User: What is the target, and where does the binder sit?

Model: It is a DUF503 domain-containing protein from unclassified Candidatus Aminicenantes. The site spans a helical stretch and neighbouring strands, including the one at the C-terminus.

User: The binder is a nanobody, numbered sequentially along its chain, and every edit is in it.

Target: MVIGLLLLDLHLPYARSLKDKRRELNRIRDRVRKKFNAAYAELDFQETWQRSRIGIVTLNNQRSMVEAQLQAVLRDVEQSFNGETVVADLLYY

Starting binder: EVQLVESGGGLVQPGGSLRLSCAASGRISSSSFLAWFRQAPGQEREFVAGIDVGSGITLYADSVRGRFTNSRDNSKNTLYLQMNSLRAEDTAVYYCAALLDTIGFTLREVADYDYWGQGTLVTVSS

The predicted pose of the binder on its target:
């Protein structure tokens, strides 16, 4: 069993309110949950308009499946998110 | 049983570019993490950039993000570090490192890594 955790820092330079940020994060959350076998959570900066840290976690018996899922999620977020995506950390358990 | 050999270091002017190479021999698998560290005189060895072999996901130190690009040539088992917009504070000996299995490691600590290269000196000076 392998667990993979991908931590992403998201920068939203155009957000003018927490509502703007929530809308963008909800779009990411919904895409991740619909398209991938992964869980999503906002982990920090909940009260900051222009920044968030999110966590993406997946598990599988095969490490290669965990690696592929995390790569696919990162690529999807980078392509669809209206802002800057920075990989803050990558952990396997 | 892994050997790492760095090359590409040298003297460059501020604002210039260099490309470092690390040739790896031995068993590198999809479970491995390959990284660059650097050590300036009088300082501790610090993480610069790394790549998760299996996923291709890269990590960067904040000080180099946007200026350095870490990449890997699978066919040659070679890790590259493209360094652009170099600054005096980038002057250091650069080391290639390999962690064979990432389970349970944070990837940014010197103690996590199994194998190290000999280092290549990068000097940024006018």
């Amino acid at each position: 069993m392998v667990i993979g955790l991908l931590l992403l820092d998201l920068h939203l330079p155009y957000a003018r309110s927490l509502k703007d940020k929530r809308r963008e994060l909800n779009r990411i959350r919904d895409r991740v949950r619909k398209k991938f076998n992964a869980a999503y959570a906002e982990l920090d900066f909940q009260e900051t308009w222009q920044r968030s840290r999110i966590g993406i976690v997946t598990l599988n018996n095969q490490r290669s499946m965990v690696e592929a899922q995390l790569q696919a999620v990162l690529r999807d977020v980078e392509q669809s998110f209206n802002g800057e995506t920075v990989v803050a950390d990558l952990l396997y358990y | 049983e892994v050997q790492l050999v760095e090359s590409g270091g040298g003297l460059v002017q501020p604002g210039g570019s260099l490309r470092l190479s690390c040739a790896a021999s031995g068993r590198i698998s999809s479970s491995s993490f390959l990284a660059w560290f650097r050590q300036a005189p009088g300082q501790e060895r610090e993480f610069v950039a790394g790549i998760d072999v299996g996923s291709g996901i890269t990590l960067y130190a904040d000080s180099v993000r946007g200026r350095f690009t870490n990449s890997r040539d699978n066919s040659k088992n070679t890790l590259y570090l493209q360094m652009n917009s170099l600054r005096a504070e980038d002057t250091a000996v650069y080391y290639c490192a390999a962690l064979l299995d990432t389970i349970g490691f944070t990837l940014r600590e010197v103690a996590d890594y199994d194998y190290w290269g000999q280092g290549t000196l990068v000097t940024v000076s006018s």

Model: All structures and binding effects here come from computation, not experiment. Each mutant is compared with the template, the best design so far.

User: Explain what I57->D does to binding.

Model: It is predicted to impair binding severely. In CDR2, I57 rests against the target's L6, L70, L74, V87 and L90. With aspartate, no reliable complex emerges, probably because burying a charge in that hydrophobic patch is costly.

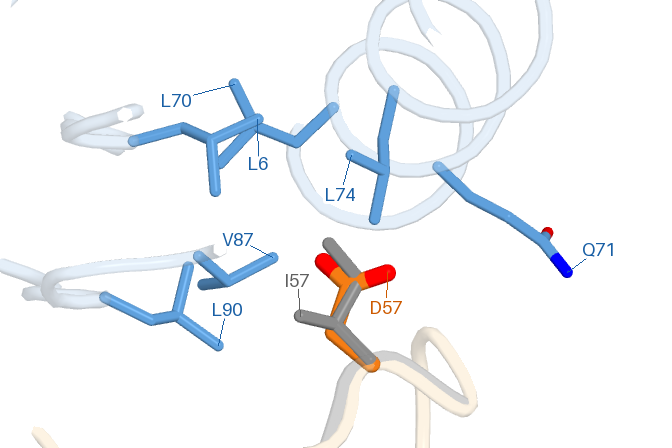
I57->D overlaid on the template's pose near target L6, L70, L74, V87 and L90, with the old side chain gray, the new one orange and target residues blue. Throughout, dashed lines are the polar contacts of just the one model drawn; the discussion ignores those that don't recur across predictions.

User: Might S31->D with D101->N be expected to bind more poorly?

Model: No, it is predicted to bind better, and it becomes the template. In CDR1, S31 simply lies against target R63, whereas D31 adds a salt bridge and a backbone hydrogen bond, despite nearing the target's acidic E67. In CDR3, N101 trades a salt bridge to R63 for a hydrogen bond, and binder D52 also loses its bridge to R63. Neither edit can be credited alone.

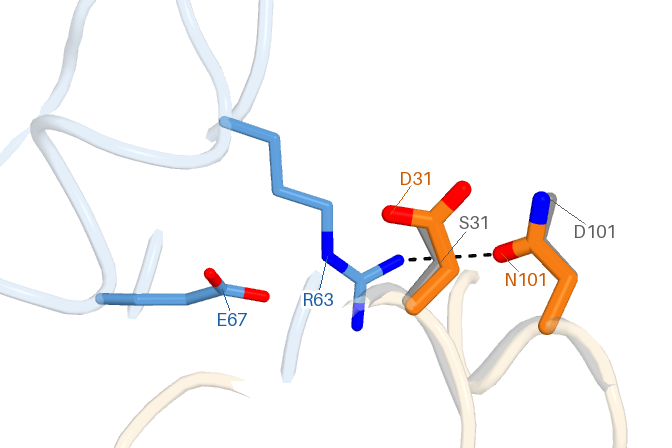
S31->D and D101->N beside target R63 and E67.

User: Up, down or flat: how does A111->N affect binding?

Model: Up, by prediction, so N111 is kept. Neither residue at this CDR3 position holds a lasting contact with the target. Binder L107 newly meets target L90, so the effect may come through loop shape.

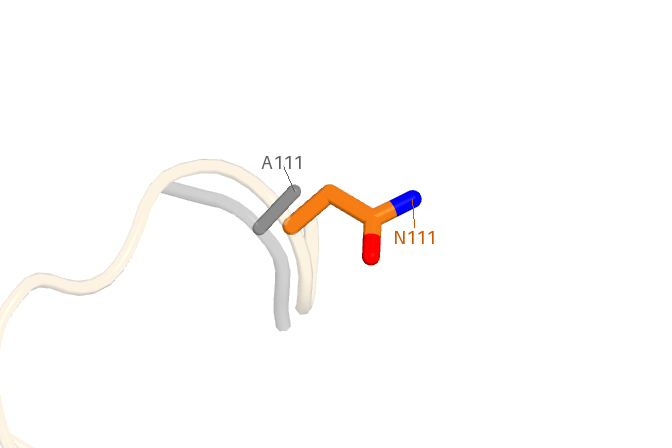
A111->N, with no target residue close enough to draw.

User: How would D31->S, N101->R and I103->S change the interaction?

Model: They are expected to weaken it. S31 gives up the salt bridge and backbone hydrogen bond to target R63, and R101 loses the hydrogen bond to it. In CDR3, I103 leans on target Y93, while the smaller serine only grazes R63 and Y92. The losses can't be separated here.

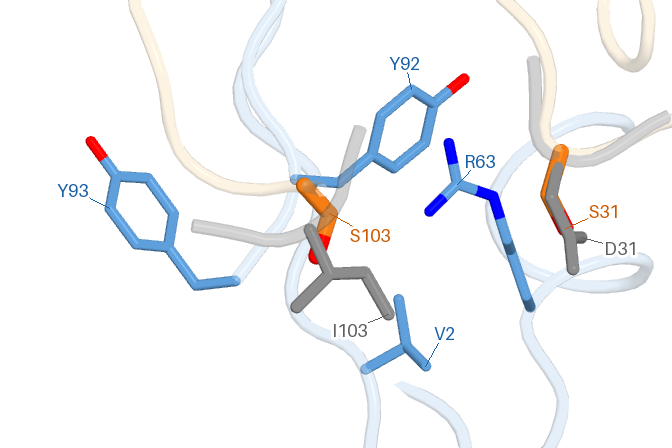
D31->S and I103->S near target V2, R63, Y92 and Y93.

User: Relative to the template, would S30->Y with R108->Y be expected to raise or lower binding?

Model: They are predicted to lower it sharply, as the model finds no convincing arrangement. S30 in CDR1 only skims target E67, while R108 in CDR3 hydrogen-bonds to the backbone of target A88. Losing that bond or fitting in either ring could be responsible.

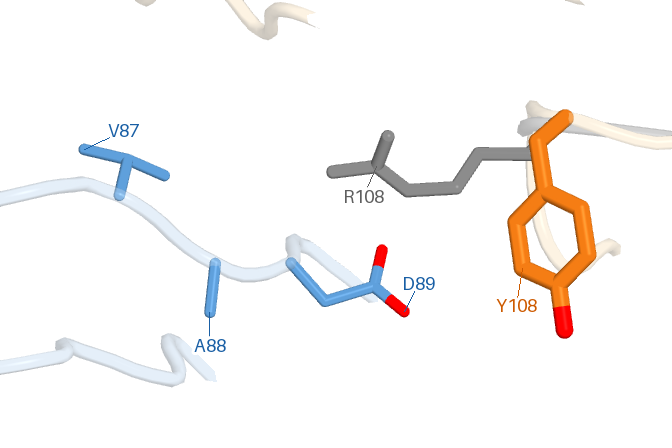
R108->Y overlaid on the template's pose near target V87, A88 and D89.

User: Explain what D52->L does to binding.

Model: It greatly impairs predicted binding. D52 in CDR2 hydrogen-bonds to target Y92 and touches L90. Leucine keeps only a nonpolar contact with Y92, and binder S55 and I57 lose touch with target E67 and L70, respectively. The hydrogen bond seems to be worth more than relief from the like charge of E67.

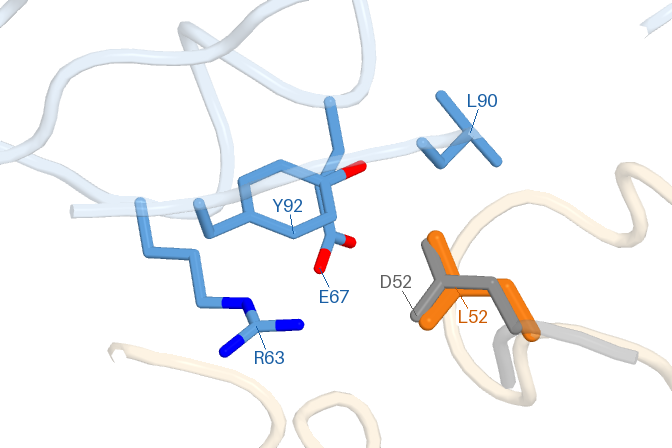
D52->L among target R63, E67, L90 and Y92.

User: Might T102->W be expected to bind more poorly?

Model: Yes, much poorer binding is expected. T102 in CDR3 hydrogen-bonds to target R63. Tryptophan keeps a backbone bond there and reaches target L90 and Y92, but binder D31 and N101 lose hydrogen bonds to R63, and L107 leaves L90. The large ring appears to displace its neighbours.

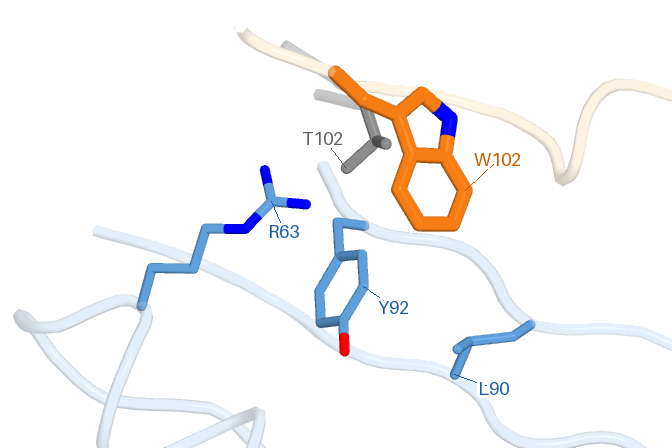
T102->W beside target R63, L90 and Y92.

User: Up, down or flat for S30->P, L59->E and F105->L together?

Model: Far down in the prediction, with no dependable docking. In the template, L59 in CDR2 lies against target V87 and D89, while S30 and F105 just brush target E67 and L91, respectively. Glutamate might be repelled by D89, or proline might distort CDR1, but no cause is isolated.

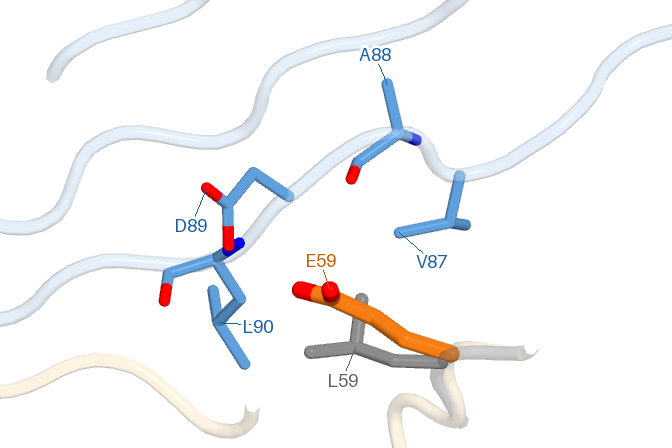
L59->E overlaid on the template's pose near target V87, A88, D89 and L90.

User: How would F105->K change the interaction?

Model: It is expected to strengthen it, and K105 joins the template. Both side chains at this CDR3 position hardly reach target L91, but binder I103 gains contacts with target V2 and Y92. Lysine may tolerate solvent better and let the loop settle.

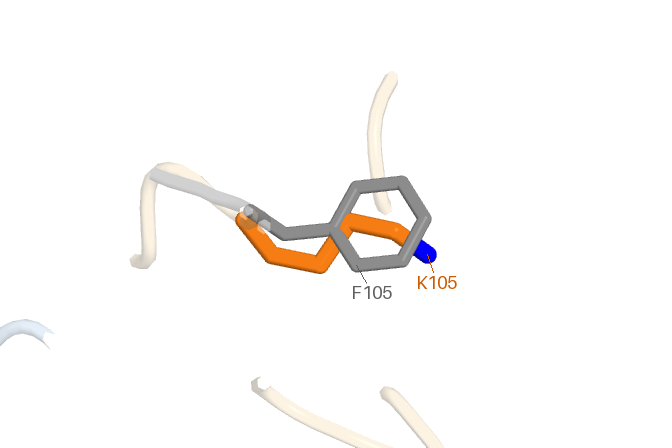
F105->K, with no target residue near enough to show.

User: Would S30->H, T106->R and D112->S be predicted to raise or lower binding?

Model: Raise it, as modelled, and all three carry forward. Where serine was marginal, H30 sits against target R63 and E67 and hydrogen-bonds to E67. CDR3 positions 106 and 112 have no stable target contact before or after. Binder I57 gains target L6 and D52 no longer lies close to E67, though N101 loses its bond to R63. Histidine is a plausible contributor, but isn't tested alone.

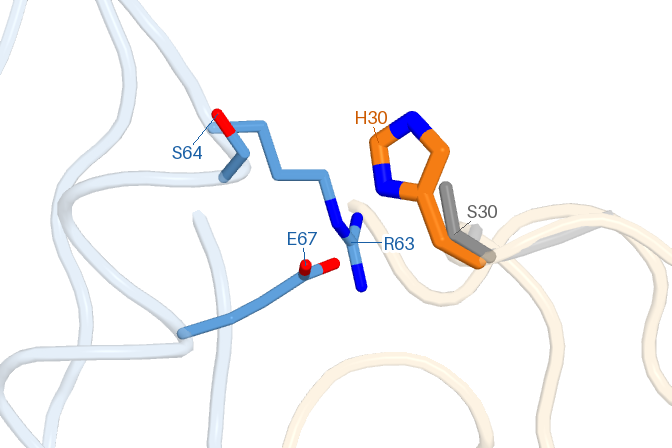
S30->H beside target R63, S64 and E67.

User: Explain what K105->D does to binding.

Model: It is predicted to impair binding. Aspartate, like lysine, only grazes target L91, so contacts don't explain the drop. Since lysine beats both phenylalanine and aspartate, positive charge may suit this position.

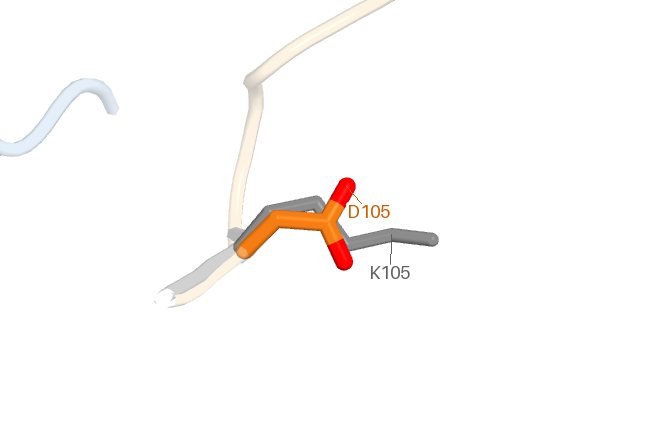
K105->D, with no target residue within drawing range.

User: Might D31->N, N101->Q and R108->D be expected to bind more poorly?

Model: Yes, poorer binding is expected. N31 swaps the salt bridge to target R63 for a hydrogen bond, and position 101 stays at the fringe of R63. D108 loses the bond to the backbone of target A88, perhaps because aspartate is short and cannot donate one as arginine does.

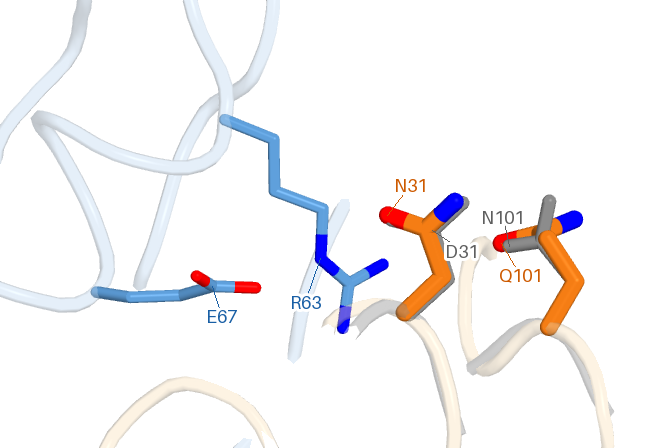
D31->N and N101->Q near target R63 and E67.

User: Up, down or flat for G54->Y with G104->V?

Model: Steeply down, as computed, and the binder finds no well-defined position. G54 in CDR2 skirts target E67, and G104 in CDR3 pairs backbone to backbone with target Y92. Either site may lack room for a side chain or need glycine's flexibility.

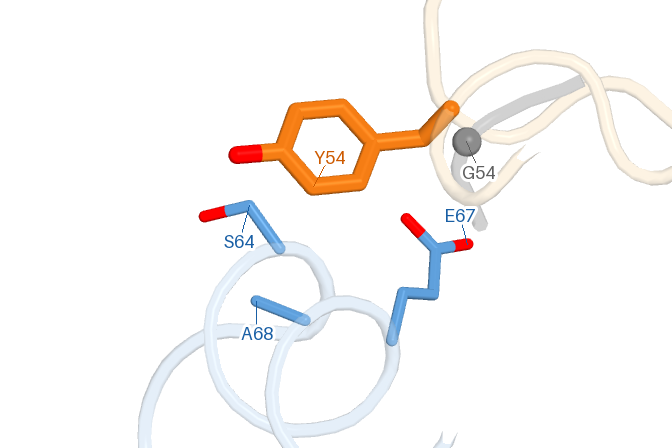
G54->Y near target S64, E67 and A68.

User: How would D31->N alone change the interaction?

Model: Little change is predicted, so D31 stays. Asparagine keeps the backbone bond to target R63, replaces the salt bridge with a hydrogen bond and removes the like charge near E67. This points to N101->Q, R108->D or both for the earlier triple mutant's decline.

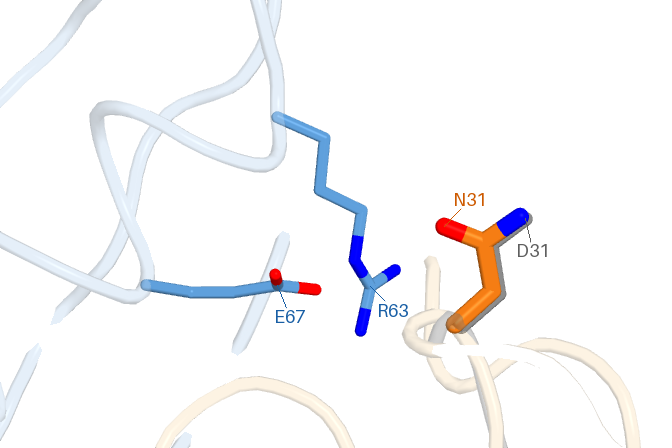
D31->N beside target R63 and E67.

User: Would T102->W with I103->L be expected to raise or lower binding?

Model: Lower it greatly, by prediction. W102 touches target R63, L90 and Y92 but forfeits threonine's hydrogen bond to R63. L103 keeps target Y92 and Y93 but loses V2. Binder I57 and L107 also leave target L6 and L90, respectively, and D52 nears E67 again. This echoes tryptophan alone, leaving leucine's share unclear.

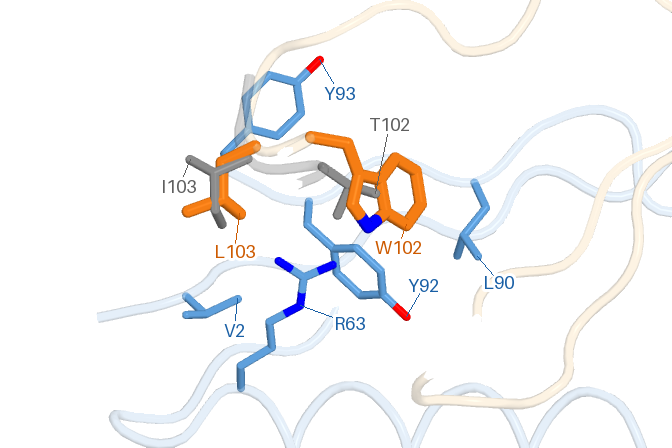
T102->W and I103->L among target V2, R63, L90, Y92 and Y93.

User: Explain what D31->K, S55->R and L59->W do to binding.

Model: They are expected to impair it severely, and no trustworthy complex forms. Lysine brings a positive charge to where D31 pairs with target R63. S55 in CDR2 nestles against target E67 with a backbone hydrogen bond to Q71, so arginine may crowd the helix. Tryptophan may likewise be too large where L59 meets target V87 and D89. Any of these could matter.

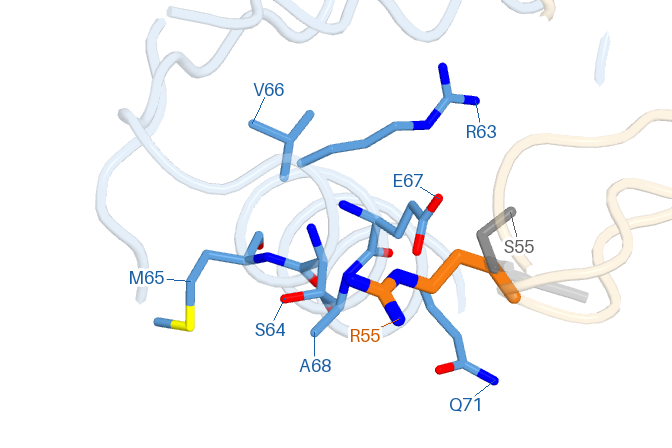
S55->R overlaid on the template's pose along target R63 to A68 and Q71.

User: Might D31->S alone be expected to bind more poorly?

Model: No, predicted binding is similar, and D31 stays. Serine still touches target R63, without the salt bridge, the backbone bond or the repulsion from E67. The bridge thus seems dispensable in this template, which makes N101->R and I103->S the likelier liabilities in the earlier mutant containing S31.

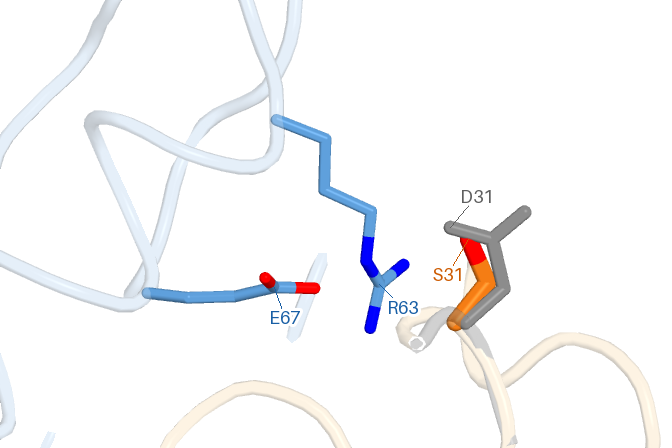
D31->S next to target R63 and E67.

User: Which design is best overall, and what does this target want?

Model: The best carries S30->H, S31->D, D101->N, F105->K, T106->R, A111->N and D112->S. It has a confidently modelled interface and is predicted to bind far better than the start.

Final binder: EVQLVESGGGLVQPGGSLRLSCAASGRISHDSFLAWFRQAPGQEREFVAGIDVGSGITLYADSVRGRFTNSRDNSKNTLYLQMNSLRAEDTAVYYCAALLNTIGKRLREVNSYDYWGQGTLVTVSS

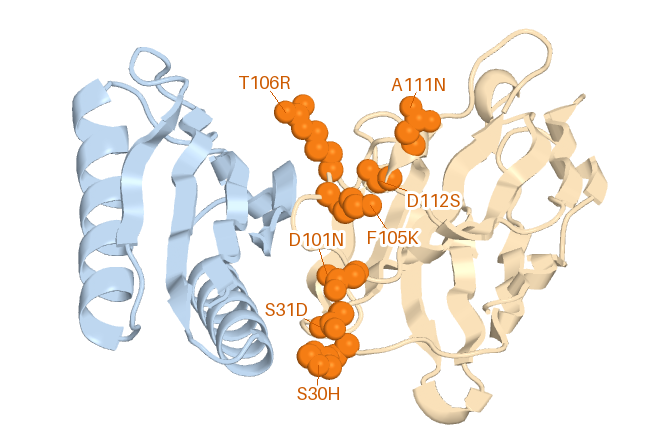
The whole final complex, with the target pale blue, the binder pale orange and side chains that differ from the start as orange spheres.

The predictions favor a hydrophobic residue at binder position 57 for the patch around target L70, L74 and L90, a hydrogen-bonding D52 facing target Y92, and a small polar T102 facing target R63. Binder position 31 accepts aspartate, asparagine or serine. Away from close contact, they favor N111 and K105.

With less certainty, since these positions change only in combination, they favor H30 against the target's helix, compact G54 and S55 beside it, aliphatic L59 and I103 on the strands, and G104 and R108 bonding to the target's backbone.

They argue against aspartate at binder positions 57 or 105, leucine at 52, and tryptophan at 102, whose added contacts come at the expense of existing ones.